The surface that this minibinder covered, on a HEAT repeat domain-containing protein from an unclassified Pseudomonas, was made up of helices and neighboring loops, with nonpolar side chains lying among charged ones. All structures, and the effect of every replacement, were computed rather than measured.

Target sequence: MTSNLEQKVTSAIHAFCEAAIEKGTFASPAKKDHQLHKIMSTAVNELRTFGSYGLSALKDIMQHESPYVRIWAATEMLTNGDETAKAVLISLAAEEGLLGASAKAVLNEHVKGRLRSPFSVSKT

Starting binder sequence: SKAEELLEKIVKIIEENPLYGQTDALIANLKEKVEKVKKGEMTEEEKKEFEKFLENYLKLLEKKVA

Backbone model:
Amino acid sequence: MTSNLEQKVTSAIHAFCEAAIEKGTFASPAKKDHQLHKIMSTAVNELRTFGSYGLSALKDIMQHESPYVRIWAATEMLTNGDETAKAVLISLAAEEGLLGASAKAVLNEHVKGRLRSPFSVSKT
Amino acid sequence: SKAEELLEKIVKIIEENPLYGQTDALIANLKEKVEKVKKGEMTEEEKKEFEKFLENYLKLLEKKVA
């Protein structure tokens, strides 16, 4: 039971990170981008089913070596009320180009109270 | 303005080829920046950097949907 849960969390985190990195290259066609986002959403939803254990794993990857992983993980954690994600997004906002612009936009939506989870099943 | 024209092209591509995730937040932020350009609330350096960002983003989007 415990080792099975750890394996499921590890697998979900691995799938999330791989998809986030590939999505971050911005090289994928729009249809592939949608598929990558669905993979990330599936992983996040599975992690949510594991309660604080799954959310802690998602929180940990806000320190991931790839900024593309960090931005998505921090966005989700910020929507969950984890204010430590704000510092991660502020650091990312200093980056040039699309990554920095996206982090600034997430922070701005949060300040306005409009930030929604990018991985909600209600998003159409 | 040049910024407004570039953003209109970007928005059209996104409307025709939806990208999920943070795109809505980014577009909202870019629209606010265009309004600042129109009100003269940006320095000339900031305006040129913003226009260059929009040009590069438009190029990336055009490649993505080609």

The starting binder met the target through a loop and its second and third helices. Each round was compared with the working design, the best sequence up to that point.

The first round, Tyr20Arg in the binder's loop, ranked worse. Tyrosine had rested against target His34 and His37, whereas arginine reached only His37. Losing the contact between the tyrosine ring and His34 may explain the decline, and Tyr20 stayed.

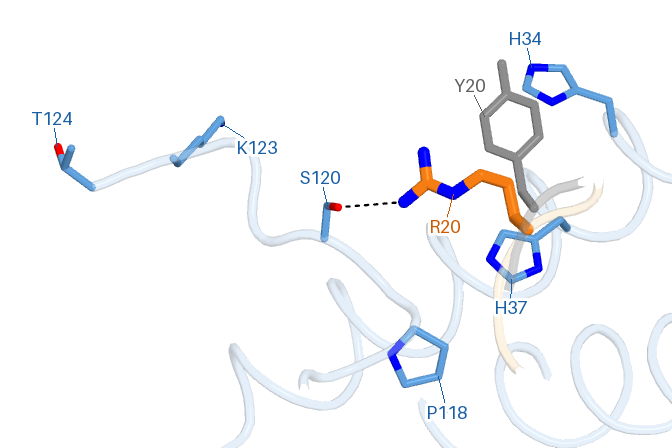
Tyr20Arg near target His34 and His37, with the old side chain gray, the new one orange and target residues blue. The close-ups each come from a single predicted structure, whose polar contacts are dashed; the text counts only contacts that most of the models share.

Tyr20Glu, Glu32Tyr, Phe53Asp and Lys64Arg together were strongly disfavored by the calculation and were dropped. No reliable pose emerged. The set removed the binder's salt bridge to target Lys112 and put a charge where Phe53 had met target Gly97, Leu98 and Ala101, but no single replacement could be blamed.

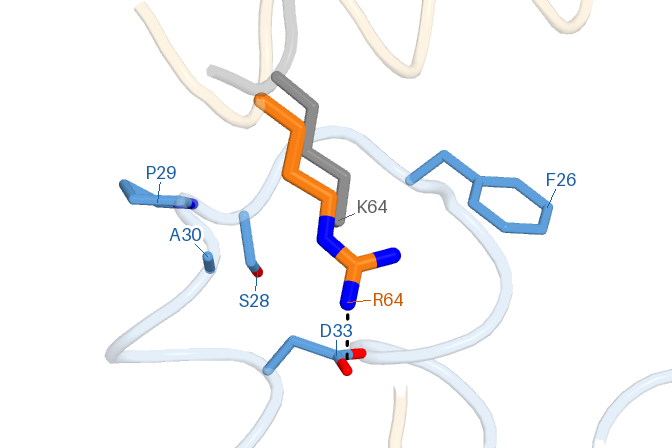
Lys64Arg beside target Phe26, Ser28, Pro29 and Asp33.

Phe53Tyr, in the third helix, was predicted to be severely damaging, and the model could no longer place the binder with confidence. Tyrosine adds only a hydroxyl group, which suggests that the patch at target Gly97, Leu98 and Ala101 had little room for it or no hydrogen-bonding partner. Phe53 remained.

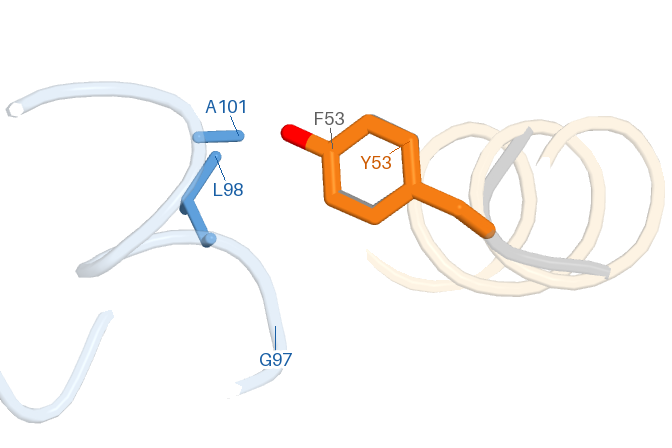
Phe53Tyr, laid onto the earlier pose, with target Gly97, Leu98 and Ala101.

A variant with Leu19Lys, Gly21His, Tyr57Ile and Leu60Val scored far below the working design and was discarded. Its pose was uncertain. Binder Leu19 had lain against target Ala30 and Asp33, Tyr57 against Leu98, and Leu60 against Phe26, so charging the first and shortening the others may have eroded several packing contacts at once.

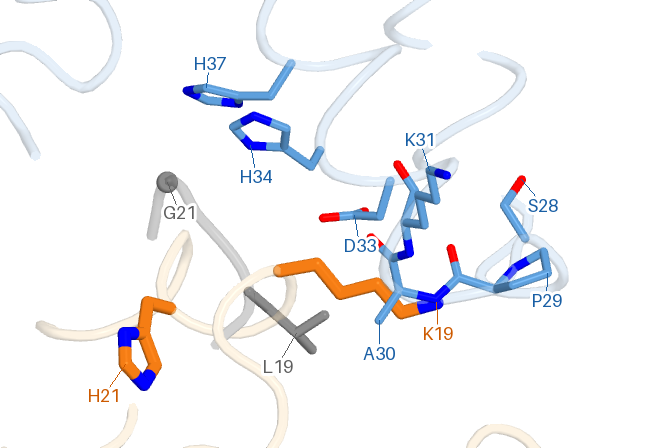
Leu19Lys and Gly21His, laid onto the earlier pose, near target Ala30, Asp33, His34 and His37.

Leu19Phe, Asn29Asp, Phe53Lys and Leu60Lys made the binder less likely to bind, by the model, and were not kept. Without a dependable pose the cause stayed unclear, although lysine at position 53 would probably be a poor match for the nonpolar patch around target Leu98.

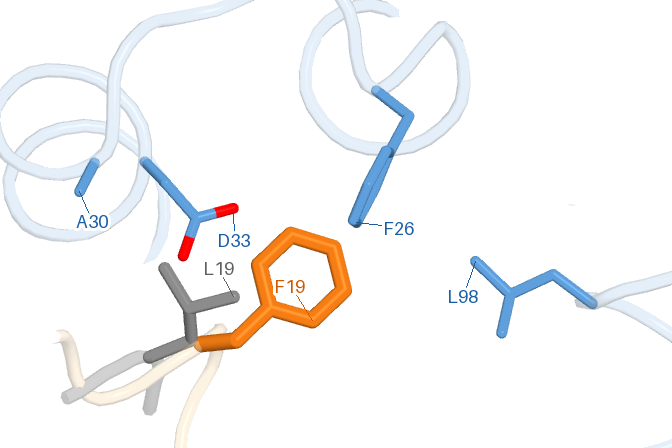
Leu19Phe, laid onto the earlier pose, near target Phe26, Ala30 and Asp33.

Leu26Ala, in the second helix, ranked far worse and left the binder's placement in doubt. Leucine had covered target Ala101. A methyl group probably could not span the distance to so small a partner, and Leu26 was retained.

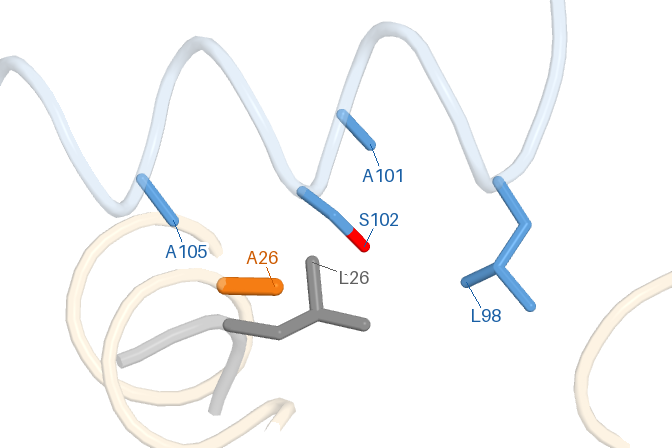
Leu26Ala, laid onto the earlier pose, facing target Leu98, Ala101, Ser102 and Ala105.

The pair Gln22Arg and Lys64Arg was predicted to be very damaging and was set aside. No convincing complex formed. Binder Gln22 had touched target Trp72 and Val106, unpromising neighbors for a charge, while Lys64 had hydrogen-bonded to the backbone of target Ser28. Either replacement could have been responsible.

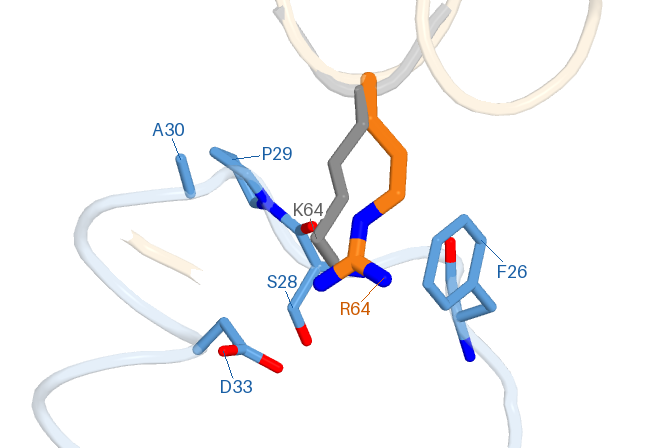
Lys64Arg, laid onto the earlier pose, with target Phe26, Ser28, Pro29 and Asp33.

The calculation heavily disfavored Leu26Arg with Leu60Tyr, so both leucines stayed. They had contacted target Ala101 and Phe26, respectively, and the variant had no trustworthy pose. Burying a charge against Ala101 was a plausible cost, though the tyrosine may also have contributed.

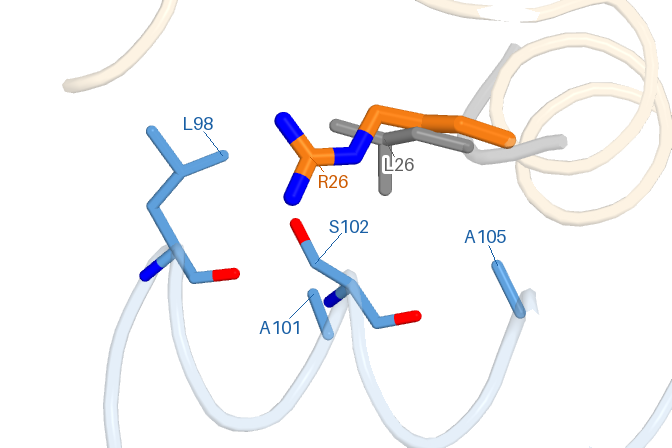
Leu26Arg, laid onto the earlier pose, near target Leu98, Ala101 and Ala105.

Gln22Phe, in the loop, was predicted to be advantageous. Where glutamine had met target Trp72 and Val106, phenylalanine also reached Ile71, Thr75 and Ser102. The ring apparently filled a largely hydrophobic pocket better than the amide had, outweighing a lost contact between binder Lys64 and target Phe26. Phe22 entered the working design.

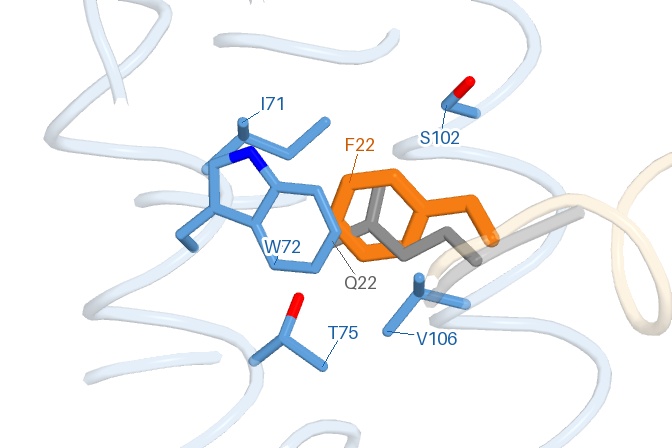
Gln22Phe among target Ile71, Trp72, Thr75, Ser102 and Val106.

Gly21Phe, at the adjacent position, scored below this new working design. Glycine had only grazed target His37 and Trp72, while phenylalanine lay against Trp72 and Leu115. The added packing did not explain the decline, and Gly21 stayed.

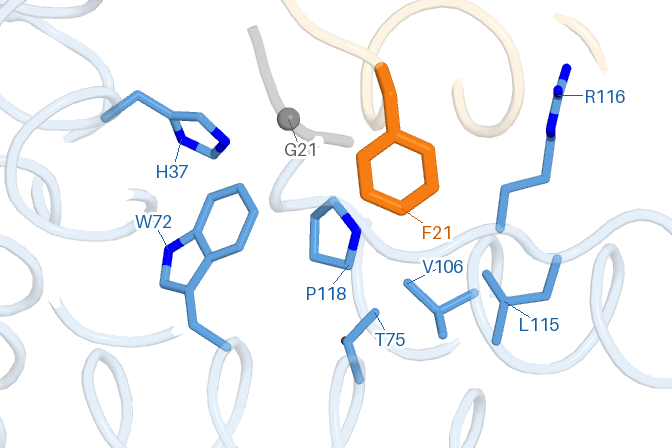
Gly21Phe near target His37, Trp72 and Leu115.

Pro18Gln with Asn29Tyr ranked better, and both were carried forward. Binder position 18 kept its backbone hydrogen bond to target His34. Tyr29 added target Lys104 to the Ala105 contact that asparagine had made, and binder Leu26 now also reached Ala105. Broader coverage of this helix may have helped, since an aromatic ring can lie along the hydrocarbon part of a lysine, but neither replacement was tested alone.

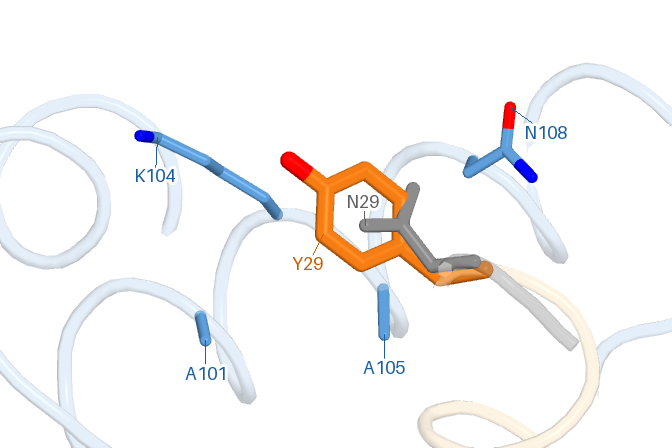
Asn29Tyr beside target Lys104, Ala105 and Asn108.

Glu15Arg, Gln18Glu, Tyr20Arg and Val37Ile were together favored by the calculation and joined the working design. Binder positions 15 and 37 made no lasting target contact, and Glu18 merely brushed target His34. Arg20 touched target His37 and formed a backbone hydrogen bond to Lys23, while binder Leu26 gained target Ser102. Because Tyr20Arg had ranked worse alone, either its effect depended on the surrounding sequence or the other replacements offset it.

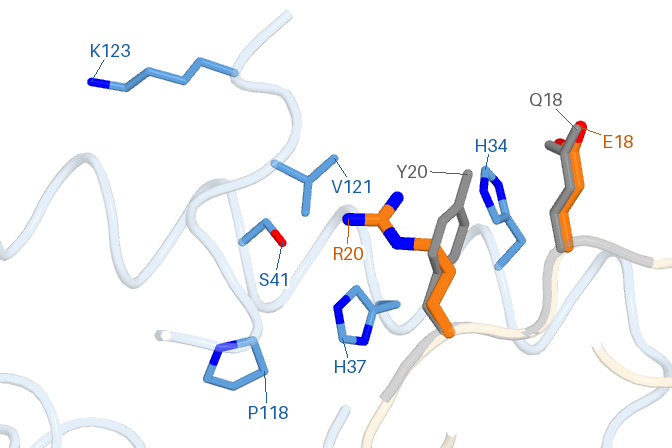
Tyr20Arg and Gln18Glu near target His34, His37 and Pro118.

With Gly21Phe, Thr23Glu, Lys31Glu and Tyr57Phe, the binder was more likely to bind, by the model, and all four were adopted. Phe21 now settled against target Phe26 and Leu98, rather than Trp72 and Leu115 as before. Binder Phe57 kept target Leu98 and added Phe26, while the two glutamates made no consistent contact.

Elsewhere, binder Arg20 gained a hydrogen bond to the backbone of target Pro118 and Lys64 packed against target Asp33, though Leu26 lost target Ser102. A shared hydrophobic cluster could account for the gain, and its different location might explain why Phe21 fared differently here, but the individual contributions were unresolved.

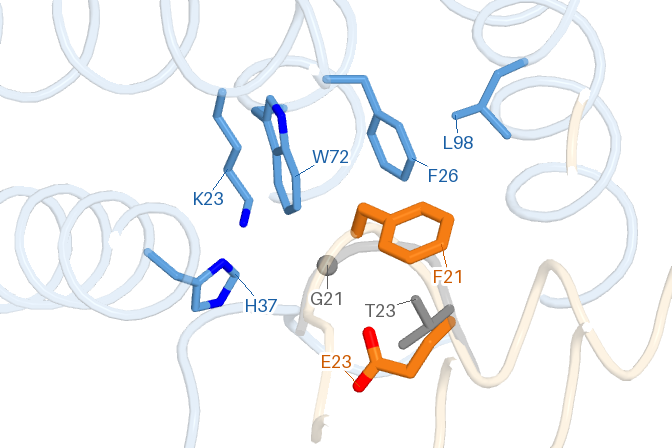
Gly21Phe and Thr23Glu with target Lys23, Phe26, Trp72 and Leu98.

Glu18Tyr, Phe21Val, Tyr29Gln and Phe53Glu ranked far worse as a group and were not retained. The model found no secure pose. The set took aromatic rings away from target Phe26, Leu98, Ala101 and Ala105, probably uncovering much of the nonpolar surface.

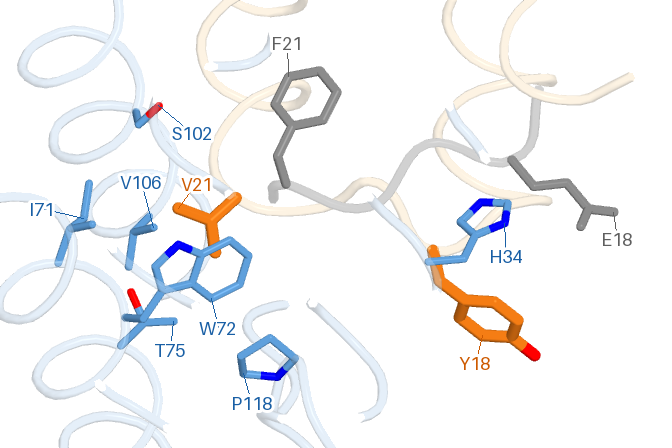
Phe21Val and Glu18Tyr near target His34, Trp72, Val106 and Pro118.

Phe53Asp, this time alone, was predicted to be highly damaging. Aspartate held none of the ring's contacts with target Gly97, Leu98 and Ala101. Binder Asp24 also lost its salt bridge to target Arg116, and Leu26 its contact with Ala105, suggesting that Phe53 helped seat the wider interface. It was kept.

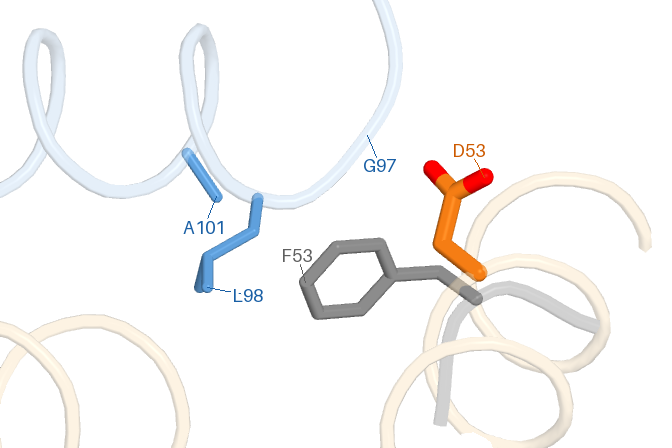
Phe53Asp opposite target Gly97, Leu98 and Ala101.

Glu18Met with Glu32Ile scored well below the working design, which was left unchanged. Met18 preserved the backbone hydrogen bond to target His34, but Ile32 could not form a salt bridge with target Lys112 and scarcely reached it or Asn108. The binder's Arg20, Asp24 and Phe57 also lost contacts with target Pro118, Arg116 and Phe26, respectively. The missing charge pair was a likely, though not isolated, cause.

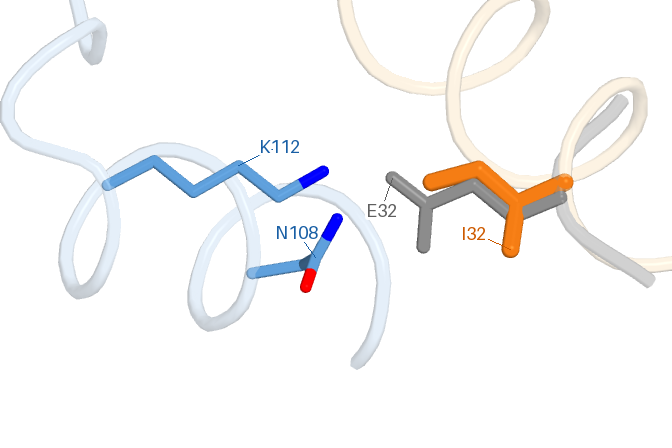
Glu32Ile near target Asn108 and Lys112.

The combination of Arg20Tyr and Tyr29Ala was sharply disfavored by the calculation and was abandoned. Tyr20 regained target His34 but lacked the hydrogen bonds to Lys23 and Pro118. Ala29 kept target Ala105 without reaching Lys104, and binder Leu26 lost Ala105. A new contact between binder Ala25 and target Glu109 apparently could not compensate.

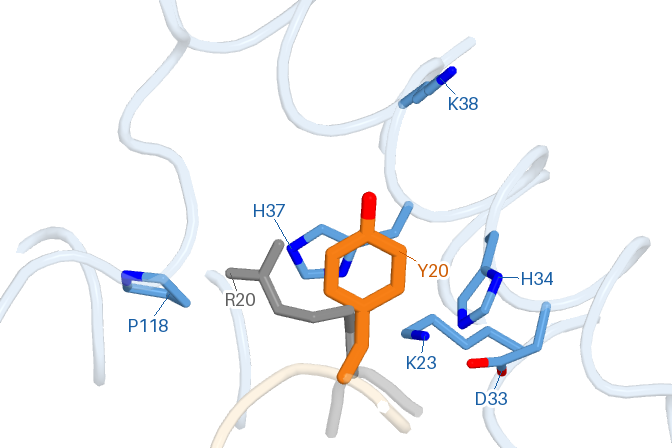
Arg20Tyr near target Lys23, His34, His37 and Pro118.

Asn17Glu with Leu60Arg was predicted to be tolerated, ranking about level with the working design, and was not adopted. Binder position 17 kept its backbone hydrogen bond to target His34. Arg60 still lay against target Phe26 and added a hydrogen bond to the backbone of Thr25, so its long hydrocarbon stem may have stood in for leucine.

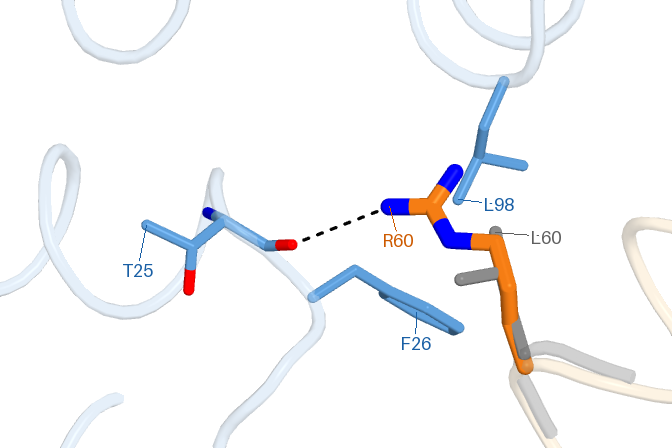
Leu60Arg with target Thr25, Phe26 and Leu98.

The best design overall was therefore the one formed by adding Gly21Phe, Thr23Glu, Lys31Glu and Tyr57Phe, which also carried Glu15Arg, Pro18Glu, Tyr20Arg, Gln22Phe, Asn29Tyr and Val37Ile. It ranked far better than the starting binder, and its interface was predicted with confidence.

Final binder sequence: SKAEELLEKIVKIIRENELRFFEDALIAYLEEKVEKIKKGEMTEEEKKEFEKFLENFLKLLEKKVA

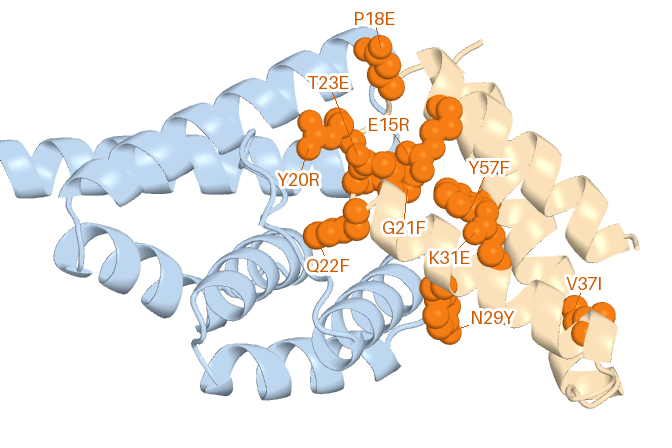
The whole final complex, with the target pale blue, the binder pale orange and side chains that differ from the start as orange spheres.

For this target, the predictions favored a hydrophobic center. The clearest evidence, from single replacements, supported binder Phe22 in the pocket at target Trp72 and Val106, Leu26 over target Ala101, and Phe53 against target Gly97, Leu98 and Ala101. Grouped replacements supported binder Phe21 and Phe57 around target Phe26 and Leu98, and Tyr29 along target Lys104 and Ala105.

Around that center, the favored design paired binder Asp24, Glu32 and Lys64 with target Arg116, Lys112 and Asp33, respectively, and its Arg20 hydrogen-bonded to target Lys23 and Pro118. Binder positions 17 and 18 held target His34 through the backbone, and position 60 could accept leucine or arginine. The predictions argued against a charge or even a hydroxyl at binder position 53, against shortening Leu26 and, less certainly, against removing the charge at position 32. Arg20 and Phe21 were favored only in company with other replacements, so neither should be expected to help on its own.